# Tuning a nanobody against an AraC/XylS-type helix-turn-helix protein

The target was an HTH araC/xylS-type domain-containing protein from Verrucomicrobiales.

Target sequence: MAQDLPRFTITRKGQRFVCPDGQDLLELAEAEGFSVSGVAEHLKLTNRQLEYAVERASGLRPKELFRRHRMLLARRLVAEGFSLQVIAQRLNFKHYTHFASEVKSYFDLPPRQFQKSVRALCPET

Starting nanobody, numbered sequentially along the chain: QVQLVESGGGLAKPGGSLRLSCVATGTIFNIYATGWYRQAPGKDRELVAEIIRGRPIRYADSVKGRFTISRDDAKNAVYLQMSDLKSEDTAVYYCNIIDSPSGRSIYRANTYWGQGTRVTVSS

Structure prediction before any mutation:
């Protein structure tokens, strides 16, 4: 079963998750295109080690934590005036239809209705 | 406090050229992404051109081959060279900068927009 591996502890600080080397986990996830394997490889962890560390710190598996973060970033970018097509590319969706499906799945709104609802709550400055 | 100042807009004839400039005042840590957007009356703001760190420069299909975006990091400046202007290019053009202290994420970045510079193309 298991060799004794060095413990990799992610520390939760409010809405942030901090790796032992001081890196922000969610910032790293974005840099790795929200790839669980990419983040694990960058941190020199197996996927299992990353799953354990993330679940312990957040209560979520890495895929779900990164998906939540990705979709909250999508909402923020809508509020900041970016188009849905730009957002899909910036959040590393390979196809717009995949982004549209994720918006509908996560927010229970088609993308254009989602965009309108976010912008109705965020008046121009 | 960061402010983006656009300039270089104005009146042009079809087939003419303009060069838009956008200069950030204040402290910019790391330009992760920058671009030009435009908005014609009654329409949504649309992407014209963008530079995102680590990615190829992207242009809207309607401006490919006619417009060129560039940046000068020493001056915290972004430029849009517009050639072969057409009436459908008439819009207010906005500069955007995403300043990311880490240089690699939007998550902890600040997004800045300019006030806009008007471009009018008419015969």
């Amino acid at each position: 079963m298991a060799q004794d591996l060095p413990r990799f502890t992610i520390t939760r600080k409010g809405q942030r998750f901090v790796c032992p080397d001081g890196q922000d986990l969610l910032e790293l996830a974005e840099a790795e295109g929200f790839s669980v394997s990419g983040v694990a490889e960058h941190l020199k962890l197996t996927n299992r080690q990353l799953e354990y560390a993330v679940e312990r710190a957040s209560g979520l598996r890495p895929k779900e934590l990164f998906r939540r973060h990705r979709m909250l970033l999508a909402r923020r970018l809508v509020a900041e005036g970016f188009s849905l097509q730009v957002i899909a590319q910036r959040l590393n969706f390979k196809h717009y239809t995949h982004f549209a499906s994720e918006v509908k799945s996560y927010f229970d709104l088609p993308p254009r209705q989602f965009q309108k609802s976010v912008r109705a709550l965020c008046p121009e400055t | 406090q960061v402010q983006l100042v656009e300039s270089g807009g104005g009146l042009a004839k079809p087939g003419g050229s303009l060069r838009l400039s956008c200069v950030a005042t204040g402290t910019i840590f790391n330009i992760y992404a920058t671009g030009w957007y435009r908005q014609a009356p009654g329409k949504d703001r649309e992407l014209v051109a963008e530079i995102i760190r680590g990615r190829p420069i992207r242009y809207a299909d309607s401006v490919k081959g006619r417009f060129t975006i560039s940046r000068d990091d020493a001056k915290n400046a972004v430029y849009l060279q517009m050639s072969d202007l057409k009436s459908e290019d008439t819009a207010v053009y906005y500069c955007n900068i995403i300043d990311s202290p880490s240089g690699r994420s939007i998550y902890r970045a600040n997004t800045y927009w300019g006030q806009g510079t008007r471009v009018t193309v008419s015969s």

Every binding outcome here rests on a computed assessment of a predicted structure, with nothing measured.

## 1. I52V + R104L

The first design combined I52V in CDR2 with R104L in CDR3 and was predicted to strengthen binding. The nanobody's R104 had hydrogen-bonded to target Q23 and rested against A31, whereas leucine lay against E27 on a target helix. The smaller V52 gave up most of isoleucine's contact with target R90.

Elsewhere, nanobody D44 gained a salt bridge to target R112, and nanobody I106 lost its contact with target L77. These mixed changes did not reveal which swap helped. Both were carried forward, making this design the parent.

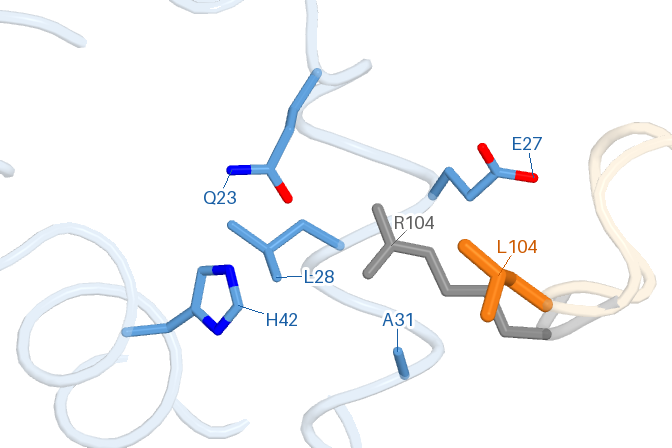
R104L near target Q23, E27 and A31, with the old side chain in gray, the new one in orange and target residues in blue. These views use one predicted model apiece and draw its polar contacts as dashes; only those that persist from model to model count as bonds in the text.

## 2. E50Y + L104V

With E50Y + L104V, the modelled interaction got much weaker. In the parent, E50 in CDR2 formed a salt bridge with target R90, and L104 touched target E27. Tyrosine is bulky and neutral, so losing the charge pair was a plausible cause, although shortening residue 104 may also have mattered. The nanobody could not be placed reliably on the target, and the parent was kept.

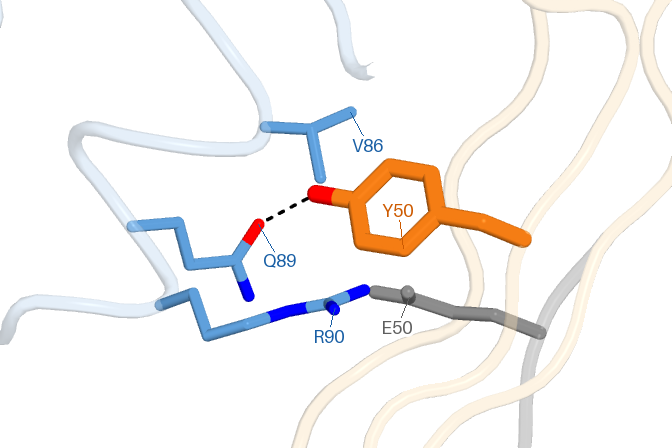
E50Y beside target V86, Q89 and R90.

## 3. L104V + R108Q

The CDR3 pair L104V + R108Q was predicted to be very damaging. Unlike leucine, V104 found no consistent partner on the target. The parent's R108 sat close to the like charge of target R16, but it also lay along D24 and E27 and formed a salt bridge with D24. Neutral glutamine only grazed these residues.

The bridge from nanobody D44 to target R112 disappeared too. Nanobody I106 gained packing against target L73 and L77, apparently too little to compensate, and neither swap was retained.

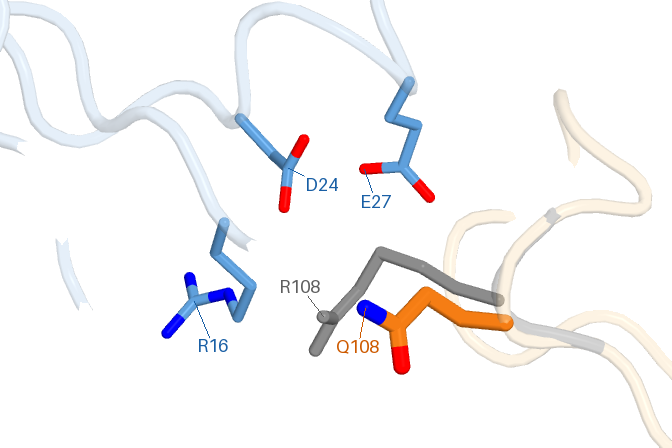
R108Q among target R16, D24 and E27.

## 4. N96L + T111V

Swapping in N96L + T111V, at the two ends of CDR3, was predicted to weaken binding. Leucine at 96 leaned on target F82, as asparagine had. T111 had touched target E80 and F82 while hydrogen-bonding to E80. Valine has a similar shape but no hydroxyl, and it kept only the packing against E80.

Nanobody D44 also lost its bridge to target R112. The more hydrophobic pair seemed to sacrifice polar contacts without finding new partners, so the parent stayed.

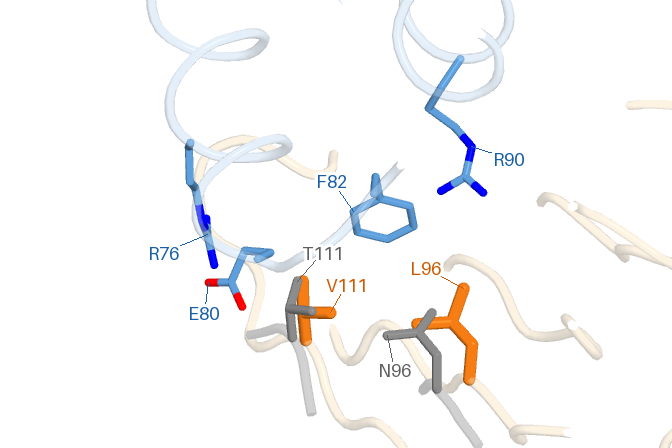
N96L and T111V near target R76, E80 and F82.

## 5. N96D + S102D

N96D + S102D put two aspartates into CDR3, and predicted binding fell sharply. In the parent, N96 lay against target F82 and S102 hydrogen-bonded to target E27. No dependable arrangement emerged for the new complex, but chemistry suggested two problems. Burying a charge beside a phenyl ring is costly, and an aspartate next to E27 would tend to repel it.

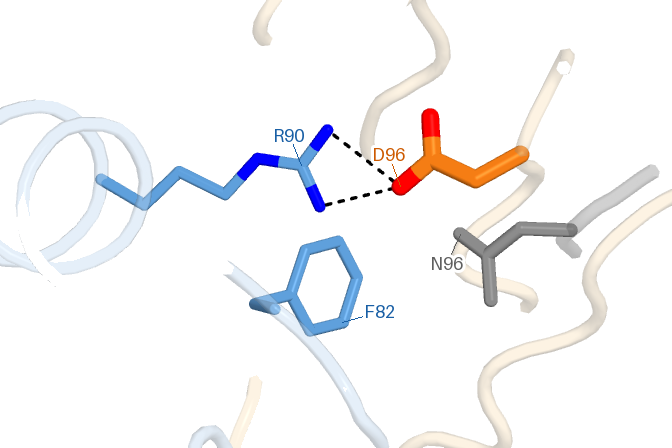
N96D with target F82 and R90.

## 6. Y107D + R108L

The neighbouring CDR3 swaps Y107D + R108L made the modelled interaction far weaker. Y107 had nestled against target L26, E27 and H69, with backbone hydrogen bonds to E30 and R76. Aspartate removed the broad ring and brought negative charge to an already acidic patch, while leucine could not reproduce R108's salt bridge with target D24. Either could explain the result, though the position of this design was too uncertain to check.

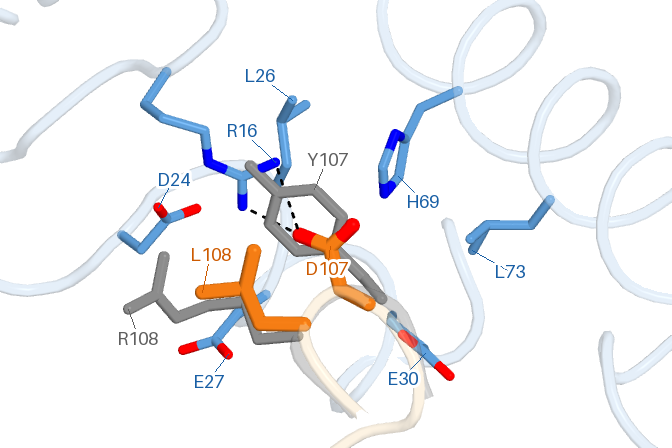
Y107D and R108L with target D24, L26, E27, E30 and H69.

## 7. I106R + T111M

I106R + T111M was predicted to weaken binding severely. The parent's I106, in the middle of CDR3, touched target E30 and R90 and made backbone hydrogen bonds to E30 and R76. An arginine there may have been repelled by target R76 and R90. Methionine at 111 also lacked the hydroxyl that had bonded to target E80. Without a trustworthy model of the complex, both explanations remained inferences.

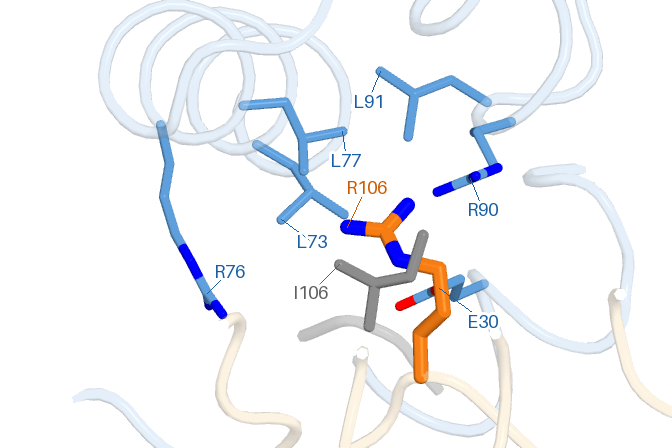
I106R, overlaid on the parent's pose, among target E30, L73, R76, L77 and R90.

## 8. Y107H + T111S

Next came Y107H + T111S, which was predicted to be highly damaging. Histidine offered a smaller, more polar ring for the surface formed by target L26, E27 and H69. Serine kept a hydroxyl but lacked the methyl group of T111, which had sat against target E80 and F82. The prediction settled on no clear binding mode, suggesting that even chemically modest trimming was costly at one or both sites.

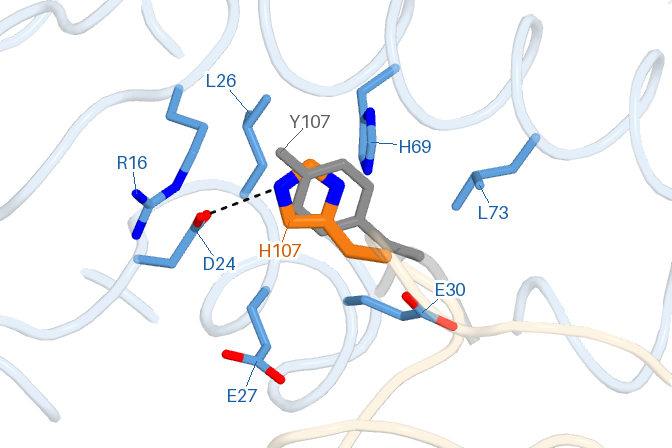
Y107H near target L26, E27, E30 and H69.

## 9. E50L + L104M

The modelled interaction became much weaker with E50L + L104M. Leucine could not replace the salt bridge between nanobody E50 and target R90. Methionine might have preserved L104's contact with target E27, but the placement was too doubtful to say. As in design 2, positions 50 and 104 changed together, so their effects could not be separated.

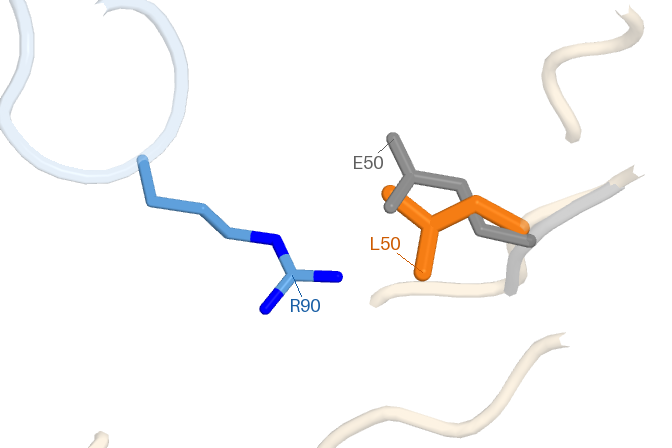
E50L beside target R90, with the variant superimposed on the parent's pose.

## 10. Y32R + E50L

Y32R in CDR1, paired with E50L, was predicted to weaken binding greatly. Y32 had only brushed target E30, and the uncertain model could not show whether arginine reached it. This time L104 was untouched, leaving the loss of E50 as the feature shared with designs 2 and 9. That pattern pointed to the salt bridge with target R90, although E50 was never swapped alone.

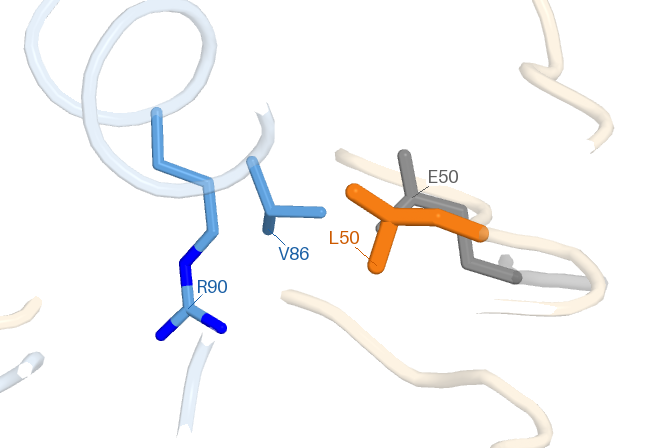
E50L next to target V86 and R90.

## 11. S105V + R108L

For S105V + R108L, the prediction was a large loss of binding. In CDR3, valine at 105 spread across target E27, E30 and A31 but gave up serine's hydrogen bond to E27. Leucine at 108 lost the salt bridge to target D24 and scarcely reached D24 or E27.

Nanobody L104 also slipped off target E27, while I106 picked up target L77. The added packing probably could not repay the polar contacts lost on this acidic surface, and the parent remained design 1.

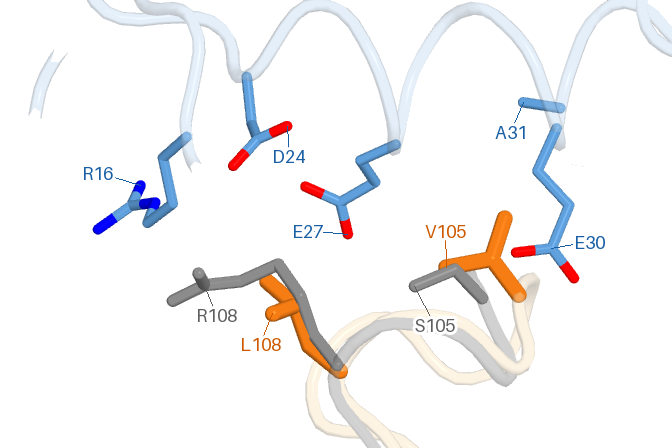
S105V and R108L with target D24, E27, E30 and A31.

## 12. I106R + R108Y

Combining I106R + R108Y was predicted to be strongly damaging. Arginine again replaced a hydrophobic side chain near target R76 and R90, and tyrosine removed the charge that had paired with target D24. Shifting the loop's positive charge from 108 to 106 may thus have traded attraction for repulsion. The new contacts could not be read with any confidence.

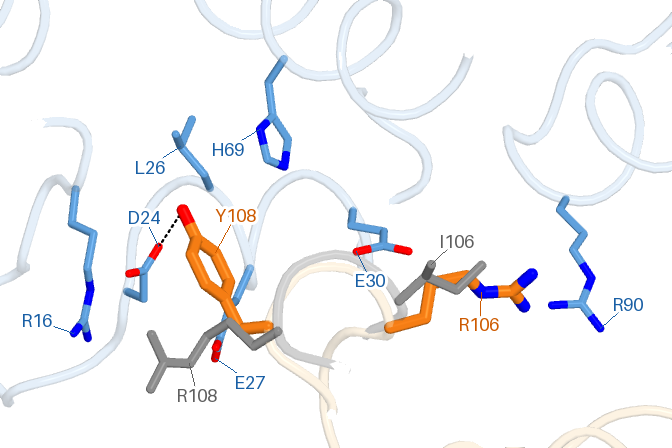
I106R and R108Y among target R16, D24, E27, E30 and R90.

## 13. S105G + T111Y

With S105G + T111Y, the modelled interaction got much stronger. Tyrosine at 111 lost threonine's hydrogen bond to target E80 but extended its packing from E80 and F82 to R76 and L77. A large ring suits such a surface, where leucine and phenylalanine adjoin the carbon stems of charged side chains. Glycine at 105 surrendered the hydrogen bond to target E27 and made little contact, though its flexibility may have let the loop settle differently.

Elsewhere in the nanobody, I106 reached target L73, V52 closed onto target R90, and R55 hydrogen-bonded to the R90 backbone. Hydrogen bonds from Y37 to target R90 and from the I106 backbone to target R76 were lost. Tyrosine's wider coverage was an appealing explanation, but neither swap was tested alone. Both passed into the new parent.

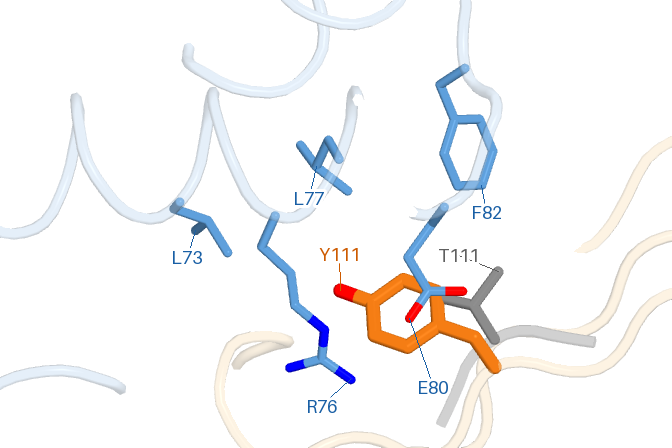
T111Y with target R76, L77, E80 and F82.

## 14. A109I + Y111N

Relative to the new parent, A109I + Y111N was predicted to weaken binding substantially. A109 in CDR3 had made a backbone hydrogen bond to target R76, which a bulky, branched isoleucine might have disturbed. Small, polar asparagine was unlikely to cover target R76, L77, E80 and F82 as Y111 had. No convincing bound arrangement was found, and both swaps were dropped.

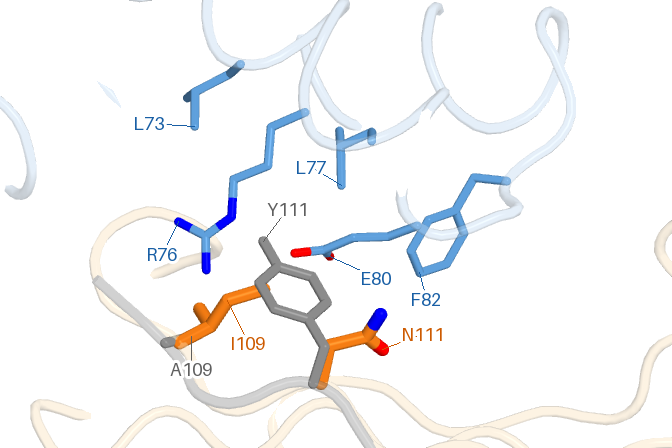
A109I and Y111N near target R76, L77, E80 and F82.

## 15. S102G + Y111K

S102G + Y111K left the modelled interaction far weaker. Glycine removed the hydroxyl of S102, which had hydrogen-bonded to target E27. Lysine could in principle pair with target E80, but it lacked tyrosine's flat face for target L77 and F82. Either loss may have contributed, and the model was too unsure of the complex to distinguish them. The parent was retained.

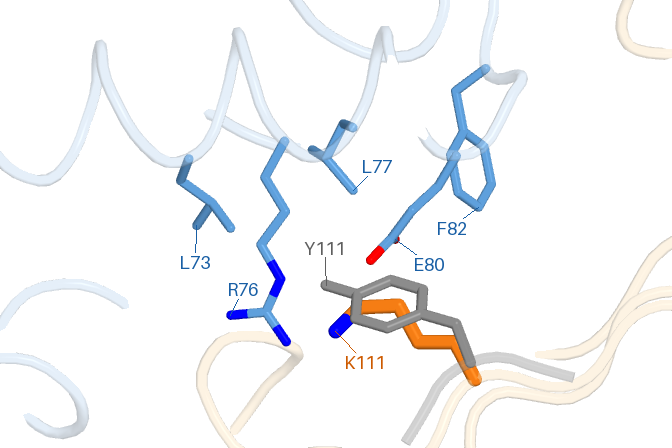
Y111K beside target R76, L77, E80 and F82.

## The best design and what the target favors

Design 13 was the best overall, carrying I52V + R104L + S105G + T111Y. Its interface was confidently modelled, and it was predicted to bind much more strongly than the starting nanobody.

Final sequence: QVQLVESGGGLAKPGGSLRLSCVATGTIFNIYATGWYRQAPGKDRELVAEIVRGRPIRYADSVKGRFTISRDDAKNAVYLQMSDLKSEDTAVYYCNIIDSPSGLGIYRANYYWGQGTRVTVSS

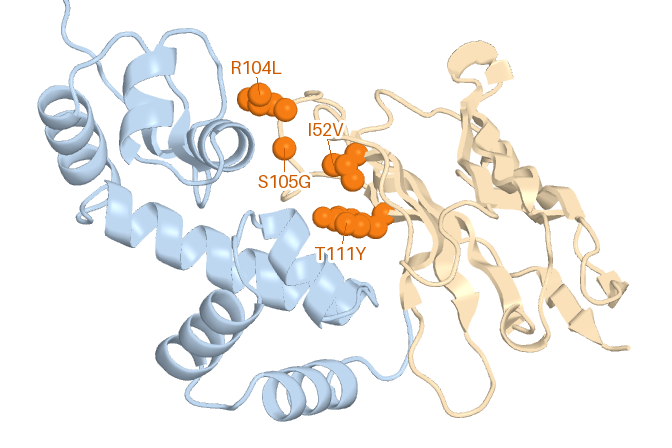
The whole final complex, with the target in pale blue, the nanobody in pale orange and side chains that differ from the start as orange spheres.

The predictions favored broad coverage of the target surface around L77 and F82. Nanobody Y111 spanned this patch, with Y37, N96, I98 and W113 also gathered around F82, and hydrophobic I106 against L73 and L77. Aromatic Y107 covered target L26, E27 and H69, while backbone hydrogen bonds from nanobody residues 106, 107 and 109 tied CDR3 to target E30 and R76.

Around that packing, the models favored matched polar groups: acidic E50 for target R90, the small hydroxyl side chain of S102 for target E27, and the hydrogen-bond donors R55 and R58 around target Q89. Every design replacing R108 fared much worse, although its salt bridge to target D24 was absent from the final model.

Because all swaps came in pairs, advice on single positions is tentative. On balance, the predictions favored keeping E50 and R108, avoiding aspartate at 96, 102 and 107 and arginine at 106, and placing tyrosine at both 107 and 111, with glycine at 105.